# Substitutions in a minibinder against the bacterial GlcG protein

Target, GlcG protein: MRLAHAESLADATLKHAREIGAAPLAVVVLDAGGHPVVVKREDGAGILRVEIATAKAYGALGMGMSSREIATRAERQPVFFGTLAAVTGGRLAPAPGGVLLRDAAGTVVGAIGVSGDVSDVDERCILEGTRGAEPDGPVTDRAGD

Starting binder: SRIVRVRIRDLEGEEIYQFQIEVPPAELRSKLRLLNAAANGDEATDEEIDRLTDAQVAEVEAQ

Predicted complex (target, then binder):
């Protein structure tokens, strides 16, 4: 994951958030190892929003699926996913707003997470904001929209 | 700490979950035991949970 591409995805996400009037957001882009590449917190975003956005993205990397799909699974197995969140030190947030980033070969190269509005809006900002993002870089995983 | 791939199995040996976690080696067995108990607890004895956990530690250490 290159910094320039990660920043382009984060900025496109925040641009869409301002276009639709979403609440102030935090956006986090992680590489495949779960390390932050970009962290942006809009003015007025709450102090937990970076941590929540990070947990959505990190949990998606760990589970190999979007944080929306994680939330769906957690509804059926709440004790297991609660235990998993605890053993990962809170780095799993089972709510929409965490999306995998894949290269042209389909390999996961990172994840993007968002927090600040309701979770459906958080995810929408990612998916709609990054539609048509830089064509030579990793793209958001839209499977299971 | 290192990132390890974990496969959680039921008592029949069927994979229920697969994921990666970052865990210090000293905490590996205790964390895997918690996950196995959470996945299988209603139907499993402590001895069955320990058996699943020991097999799983061996899988991780062989990676």
């Amino acid at each position: 994951m290159r910094l320039a591409h990660a920043e382009s995805l984060a900025d496109a996400t925040l641009k869409h958030a301002r276009e639709i009037g979403a609440a102030p957001l935090a956006v986090v882009v992680l590489d495949a190892g779960g390390h932050p590449v970009v962290v942006k917190r809009e003015d007025g975003a709450g102090i937990l929003r970076v941590e929540i956005a990070t947990a959505k993205a990190y949990g998606a990397l760990g589970m190999g699926m979007s944080s929306r799909e994680i939330a769906t699974r957690a509804e059926r197995q709440p004790v297991f996913f609660g235990t998993l969140a605890a053993v990962t030190g809170g780095r799993l947030a089972p709510a929409p707003g965490g999306v995998l980033l894949r290269d042209a070969a389909g390999t996961v190269v990172g994840a993007i997470g968002v927090s600040g509005d309701v979770s459906d809006v958080d995810e929408r900002c990612i998916l709609e904001g990054t539609r048509g993002a830089e064509p030579d870089g990793p793209v958001t995983d839209r499977a299971g929209d | 700490s290192r990132i390890v791939r974990v496969r959680i199995r039921d008592l029949e040996g069927e994979e229920i979950y697969q994921f990666q976690i970052e865990v210090p080696p000293a905490e590996l067995r205790s964390k895997l035991r918690l996950l196995n108990a959470a996945a299988n607890g209603d139907e499993a004895t402590d001895e069955e949970i320990d058996r699943l956990t020991d097999a799983q530690v061996a899988e991780v250490e062989a990676q």

All structures and binding effects described here were predicted by computation, not measured.

1. A39Q had a negative predicted effect relative to the starting binder, which served as the parent sequence until a candidate improved on it. A39, in the binder's first helix, had rested against target F80. The candidate could not be placed reliably on the target, so its new contacts were unknown, but a longer, polar glutamine probably fitted poorly so close to an aromatic ring.

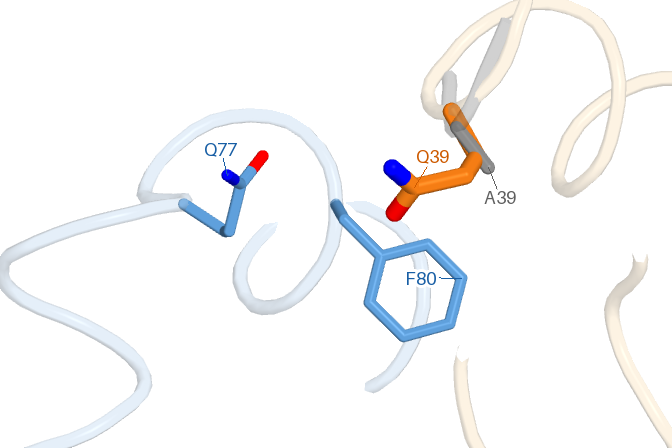
A39Q overlaid on the parent's pose near target Q77 and F80, with the old side chain in gray, the new one in orange and target residues in blue. In every panel, a dashed line is a polar contact in that particular model; the description keeps to bonds found in a majority of the models.

2. For K31L, the predicted effect was negative. In the parent sequence, K31 of the first helix lay against target V87 and hydrogen-bonded to its backbone. Leucine is nonpolar like the stem of lysine but lacks its amino group, so the missing hydrogen bond was a plausible cause, although no dependable model of the complex emerged.

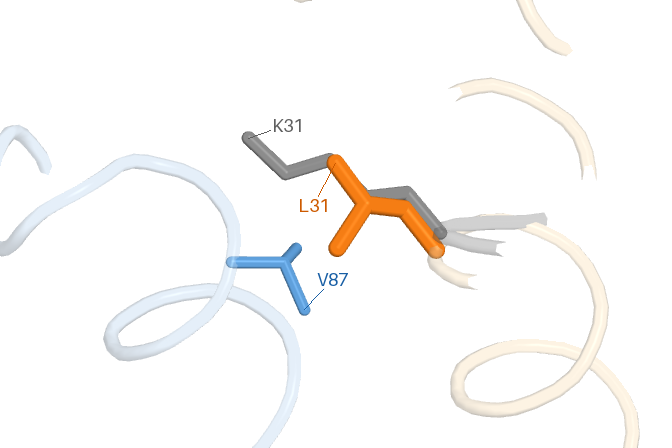
Binder substitution K31L beside target V87.

3. Y17W+A38F produced a strongly negative predicted effect. Binder Y17, on the second strand, had contacted target F80 and F81, while A38, in the first helix, had sat against target V79, F80 and T83. Both substitutions added bulk around F80 and may have crowded it. The binding geometry was uncertain, and neither substitution could be singled out.

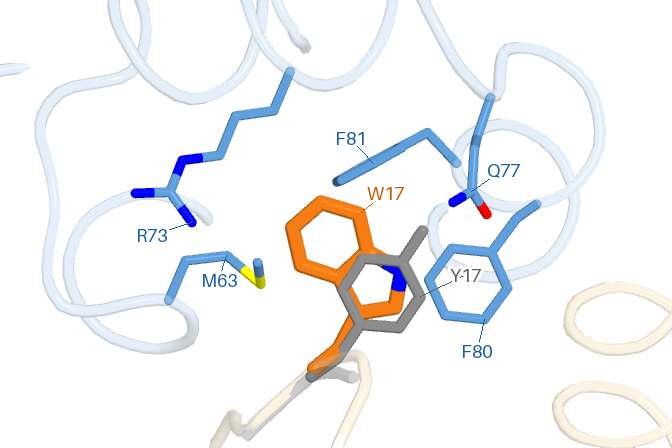
Binder substitution Y17W with target M63, R73, Q77, F80 and F81.

4. The predicted effect of F19N+L35S was strongly negative. F19, on the binder's second strand, had covered target M63, F80 and L84, and L35, in its first helix, had met target F80, T83, L84 and V87. No reliable pose was obtained. Smaller, polar side chains would be expected to cover this largely hydrophobic surface poorly, though their separate costs were not resolved.

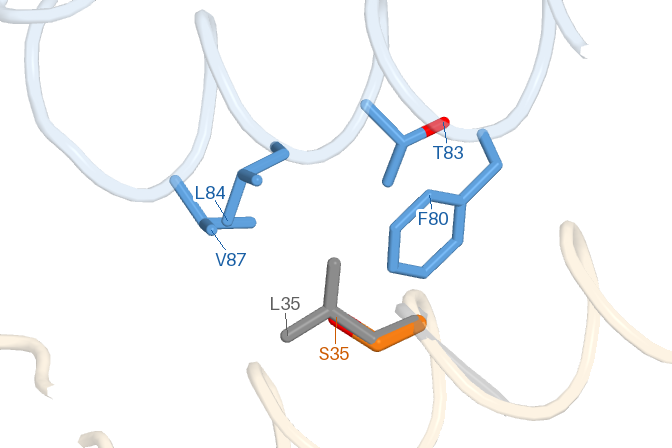
Binder substitution L35S overlaid on the parent's pose, with target F80, T83, L84 and V87.

5. Combining Y17I+E22I gave a negative predicted effect. On the binder's second strand, Y17 had laid its ring against target F80 and F81, and E22 had formed a hydrogen bond with target Y58 and a salt bridge with target R91. Isoleucine offers neither a flat ring nor a charged group. Either loss could have mattered, and the candidate's placement was too uncertain to show what remained.

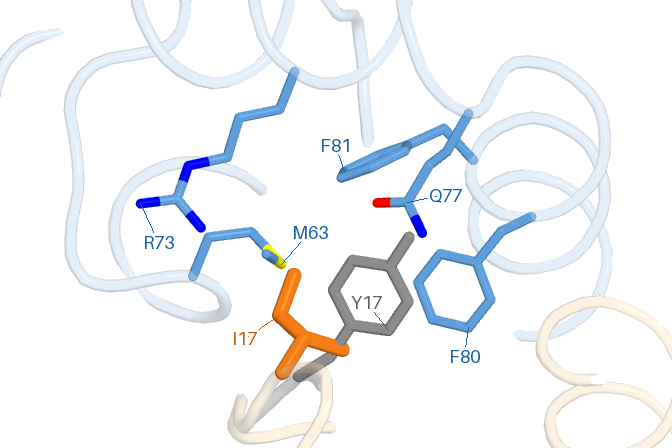
Binder substitution Y17I with target M63, R73, Q77, F80 and F81.

6. F19Y was strongly negative in its predicted effect. The substitution added only a hydroxyl to the binder ring that had nestled among target M63, F80 and L84. With no trustworthy pose to inspect, the likeliest inference was that this nonpolar site lacked either the room or a hydrogen-bonding partner for the extra group.

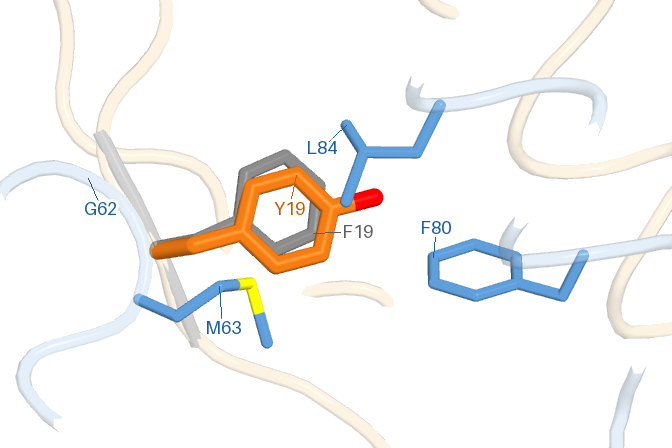
Binder substitution F19Y overlaid on the parent's pose, with target G62, M63, F80 and L84.

7. With Q20Y+A38L, the predicted effect was strongly negative. Q20, on the binder's second strand, had made a backbone-to-backbone hydrogen bond with target G62, which tyrosine could in principle retain. Leucine at binder position 38 had to fit where only a methyl group had faced target V79, F80 and T83. Crowding there seemed plausible, but the complex was poorly defined and the pair did not isolate a cause.

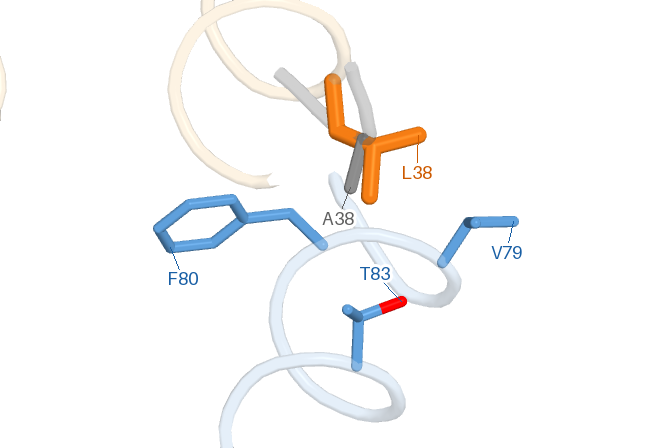
Binder substitution A38L with target V79, F80 and T83.

8. A strongly negative predicted effect followed from L35I+A38W. Both original residues lay on one face of the binder's first helix, against the target surface around F80 and T83. Isoleucine branches closer to the backbone than leucine, and tryptophan is far larger than alanine, so either could have disturbed the fit between the helices. The new contacts could not be established.

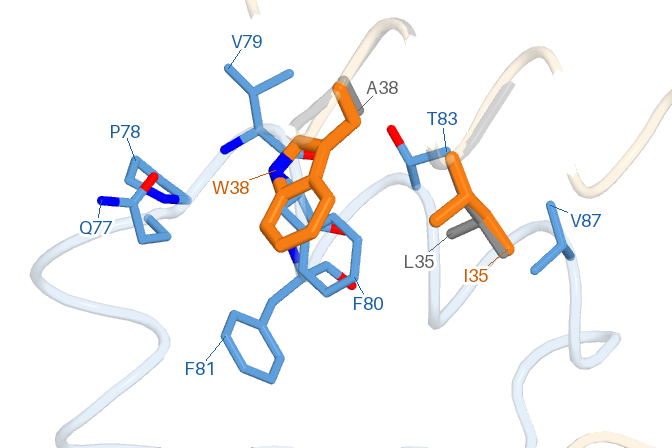
Binder substitutions L35I+A38W overlaid on the parent's pose, with target Q77, P78, V79, F80, F81, T83 and V87.

9. I16L+Q18N had a positive predicted effect, and this candidate became the parent sequence. Both positions lay on the binder's second strand. Residue 16 made no persistent target contact as isoleucine or leucine, and residue 18 only grazed target M63 as glutamine or the shorter asparagine. The contacts did not explain the gain, and neither substitution could be credited alone.

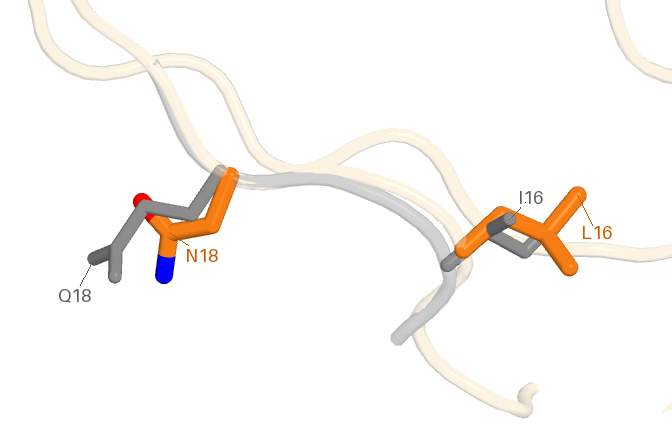
Binder substitutions I16L+Q18N, with no target residue near enough to be drawn.

10. For E43K+Q56N, the predicted effect was positive, and both substitutions were carried forward. E43K reversed a charge in a binder loop, while Q56N shortened an amide side chain in the second helix. Neither position engaged the target consistently before or after. A change in the binder's charge balance may have contributed, but direct contacts offered no explanation.

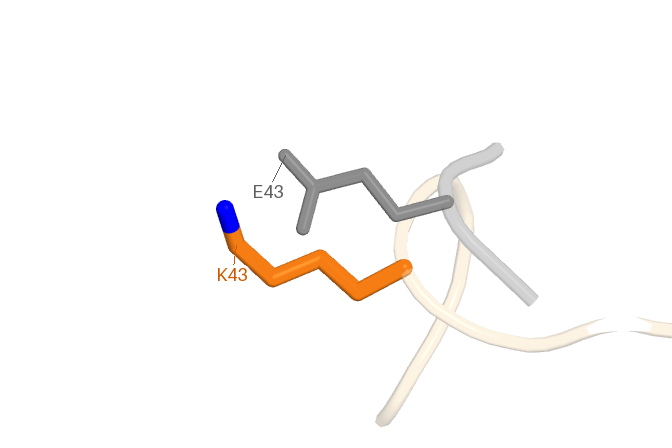
Binder substitution E43K, with no target residue within drawing range.

11. R5K left the prediction essentially unchanged and was not retained. This position on the binder's first strand kept its positive charge and had no lasting target contact with either side chain. Elsewhere, binder I3 came against target G33 and binder L34 against target V87, but these added contacts brought no evident benefit.

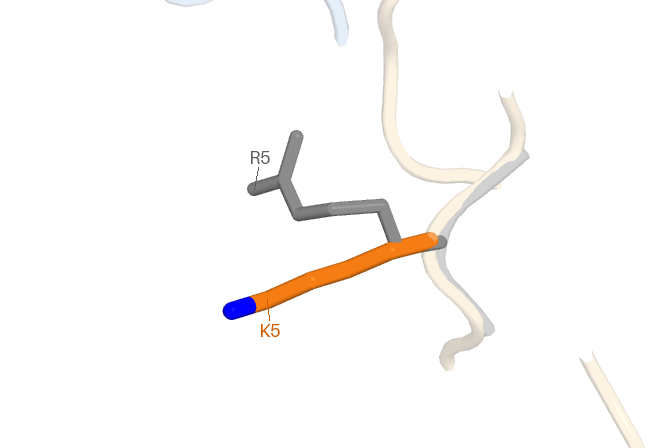
Binder substitution R5K, with no target residue close enough to appear.

12. The predicted effect of Y17F was neutral, so the parent sequence stayed as it was. Binder F17 preserved the contacts with target F80 and F81 and also reached target Q77. The tyrosine hydroxyl therefore appeared dispensable here, in contrast to binder position 19, where the same difference between phenylalanine and tyrosine had mattered greatly.

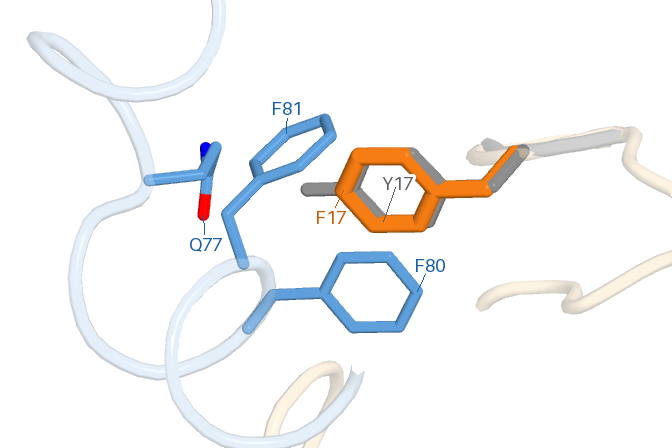
Binder substitution Y17F with target Q77, F80 and F81.

13. Y17F+F19M made no appreciable difference to the prediction and was not adopted. Binder F17 again met target Q77, F80 and F81, while M19 took over the contacts with target M63, F80 and L84. Binder I3 also gained a contact with target G33. Flexible, nonpolar methionine could apparently stand in for phenylalanine, suggesting that position 19 needed hydrophobic bulk more than aromaticity.

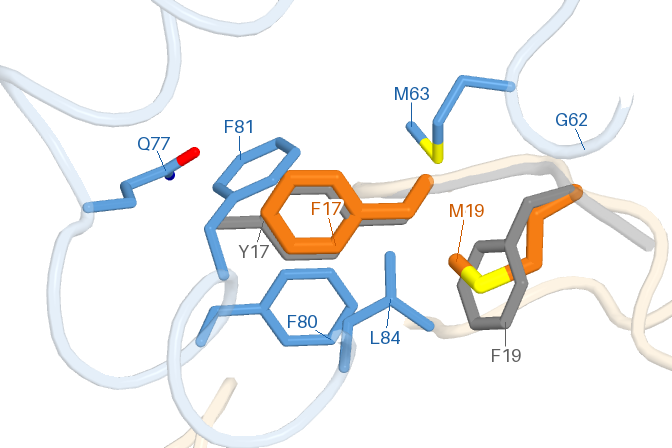
Binder substitutions Y17F+F19M with target G62, M63, Q77, F80, F81 and L84.

14. L35V had a strongly negative predicted effect. The shorter valine still touched target F80 and V87 but no longer reached T83 or L84, and binder I8 lost its contact with target F80. New contacts of binder I3 with target G33 and binder L34 with target V87 did not compensate, nor did a hydrogen bond from binder Y17 to target Q77. Leucine's reach across the patch seemed to be important.

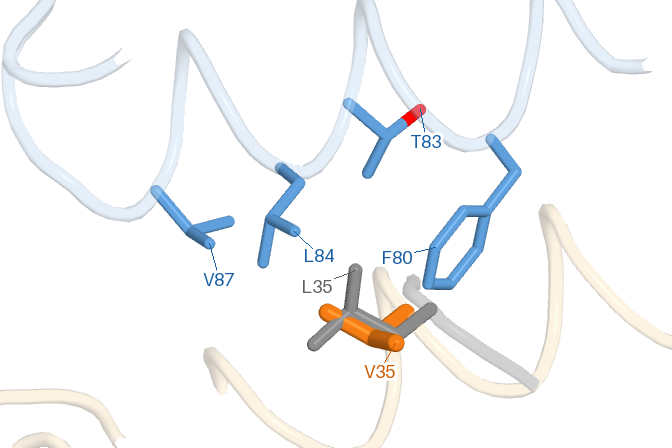
Binder substitution L35V with target F80, T83, L84 and V87.

15. On its own, A38L gave a strongly negative predicted effect. Alanine had fitted against target V79, F80 and T83, whereas the leucine candidate yielded no credible bound arrangement. This isolated the cost of a larger residue at binder position 38 and agreed with candidates 3, 7 and 8. The helices probably approached too closely there to admit a bulky side chain, even a hydrophobic one.

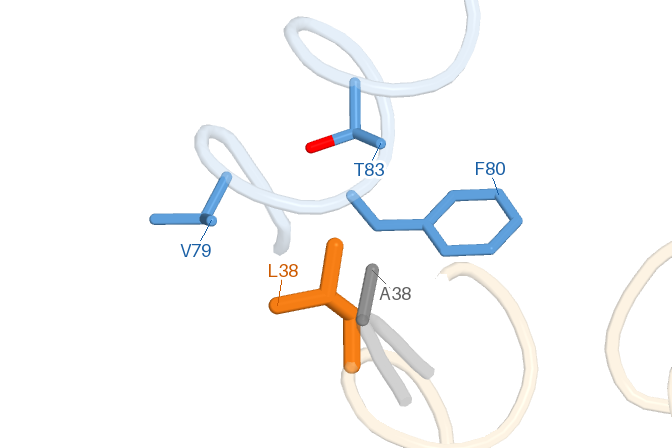
Binder substitution A38L beside target V79, F80 and T83.

16. With N40L, the predicted effect was positive, and the substitution entered the parent sequence. Position 40, in the binder's first helix, made no sustained target contact as either residue, and the contact of binder I8 with target F80 disappeared. The interface thus did not account for the gain. Leucine favors helices more than asparagine does and may have steadied the segment bearing A38 and A39.

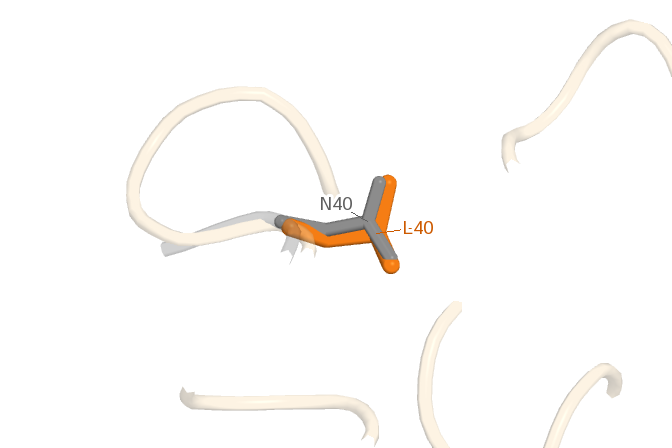
Binder substitution N40L, with no target residue near enough to be shown.

17. The predicted effect of L35A was strongly negative. Where leucine had spanned target F80, T83, L84 and V87, alanine merely brushed F80 and T83. As with L35V, a new contact between binder L34 and target V87 did not offset the loss, consistent with a short side chain leaving this hydrophobic site underfilled.

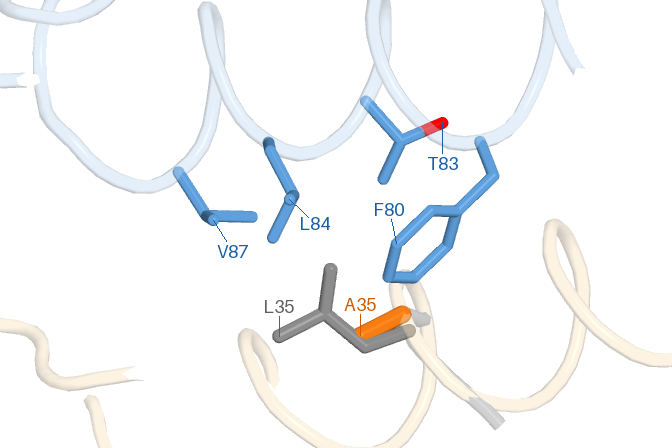
Binder substitution L35A with target F80, T83, L84 and V87.

Candidate 16 was the best design overall, carrying I16L+Q18N+N40L+E43K+Q56N. Relative to the starting binder, the combined predicted effect was strongly positive, and the interface was modelled with confidence.

Final binder: SRIVRVRIRDLEGEELYNFQIEVPPAELRSKLRLLNAAALGDKATDEEIDRLTDANVAEVEAQ

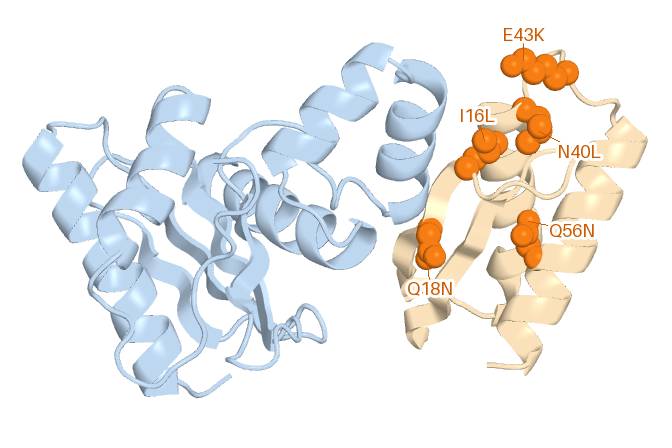
The whole final complex, with the target in pale blue, the binder in pale orange and the side chains that differ from the start as orange spheres.

Taken together, the predictions favored a binder that closely covered the hydrophobic helical surface around target F80. On the binder's second strand, this meant tyrosine or phenylalanine at position 17, against target F80 and F81, and a sizeable nonpolar residue at position 19, against target M63, F80 and L84. Phenylalanine served there, as did methionine alongside Y17F. On the first helix, they favored leucine at position 35, reaching target F80, T83, L84 and V87, and alanine at positions 38 and 39, where space appeared limited.

The favored designs also kept the polar contacts around this patch: binder K31 with the backbone of target V87, the backbone of binder Q20 with target G62, and binder E22 with target Y58 and R91, although Q20 and E22 were never varied alone. The predictions argued against a hydroxyl on the ring at binder position 19, leucine at 31, shorter side chains at 35, bulk at 38 and glutamine at 39. Every predicted gain came from positions with little or no target contact, while the residues carrying the interface were left intact.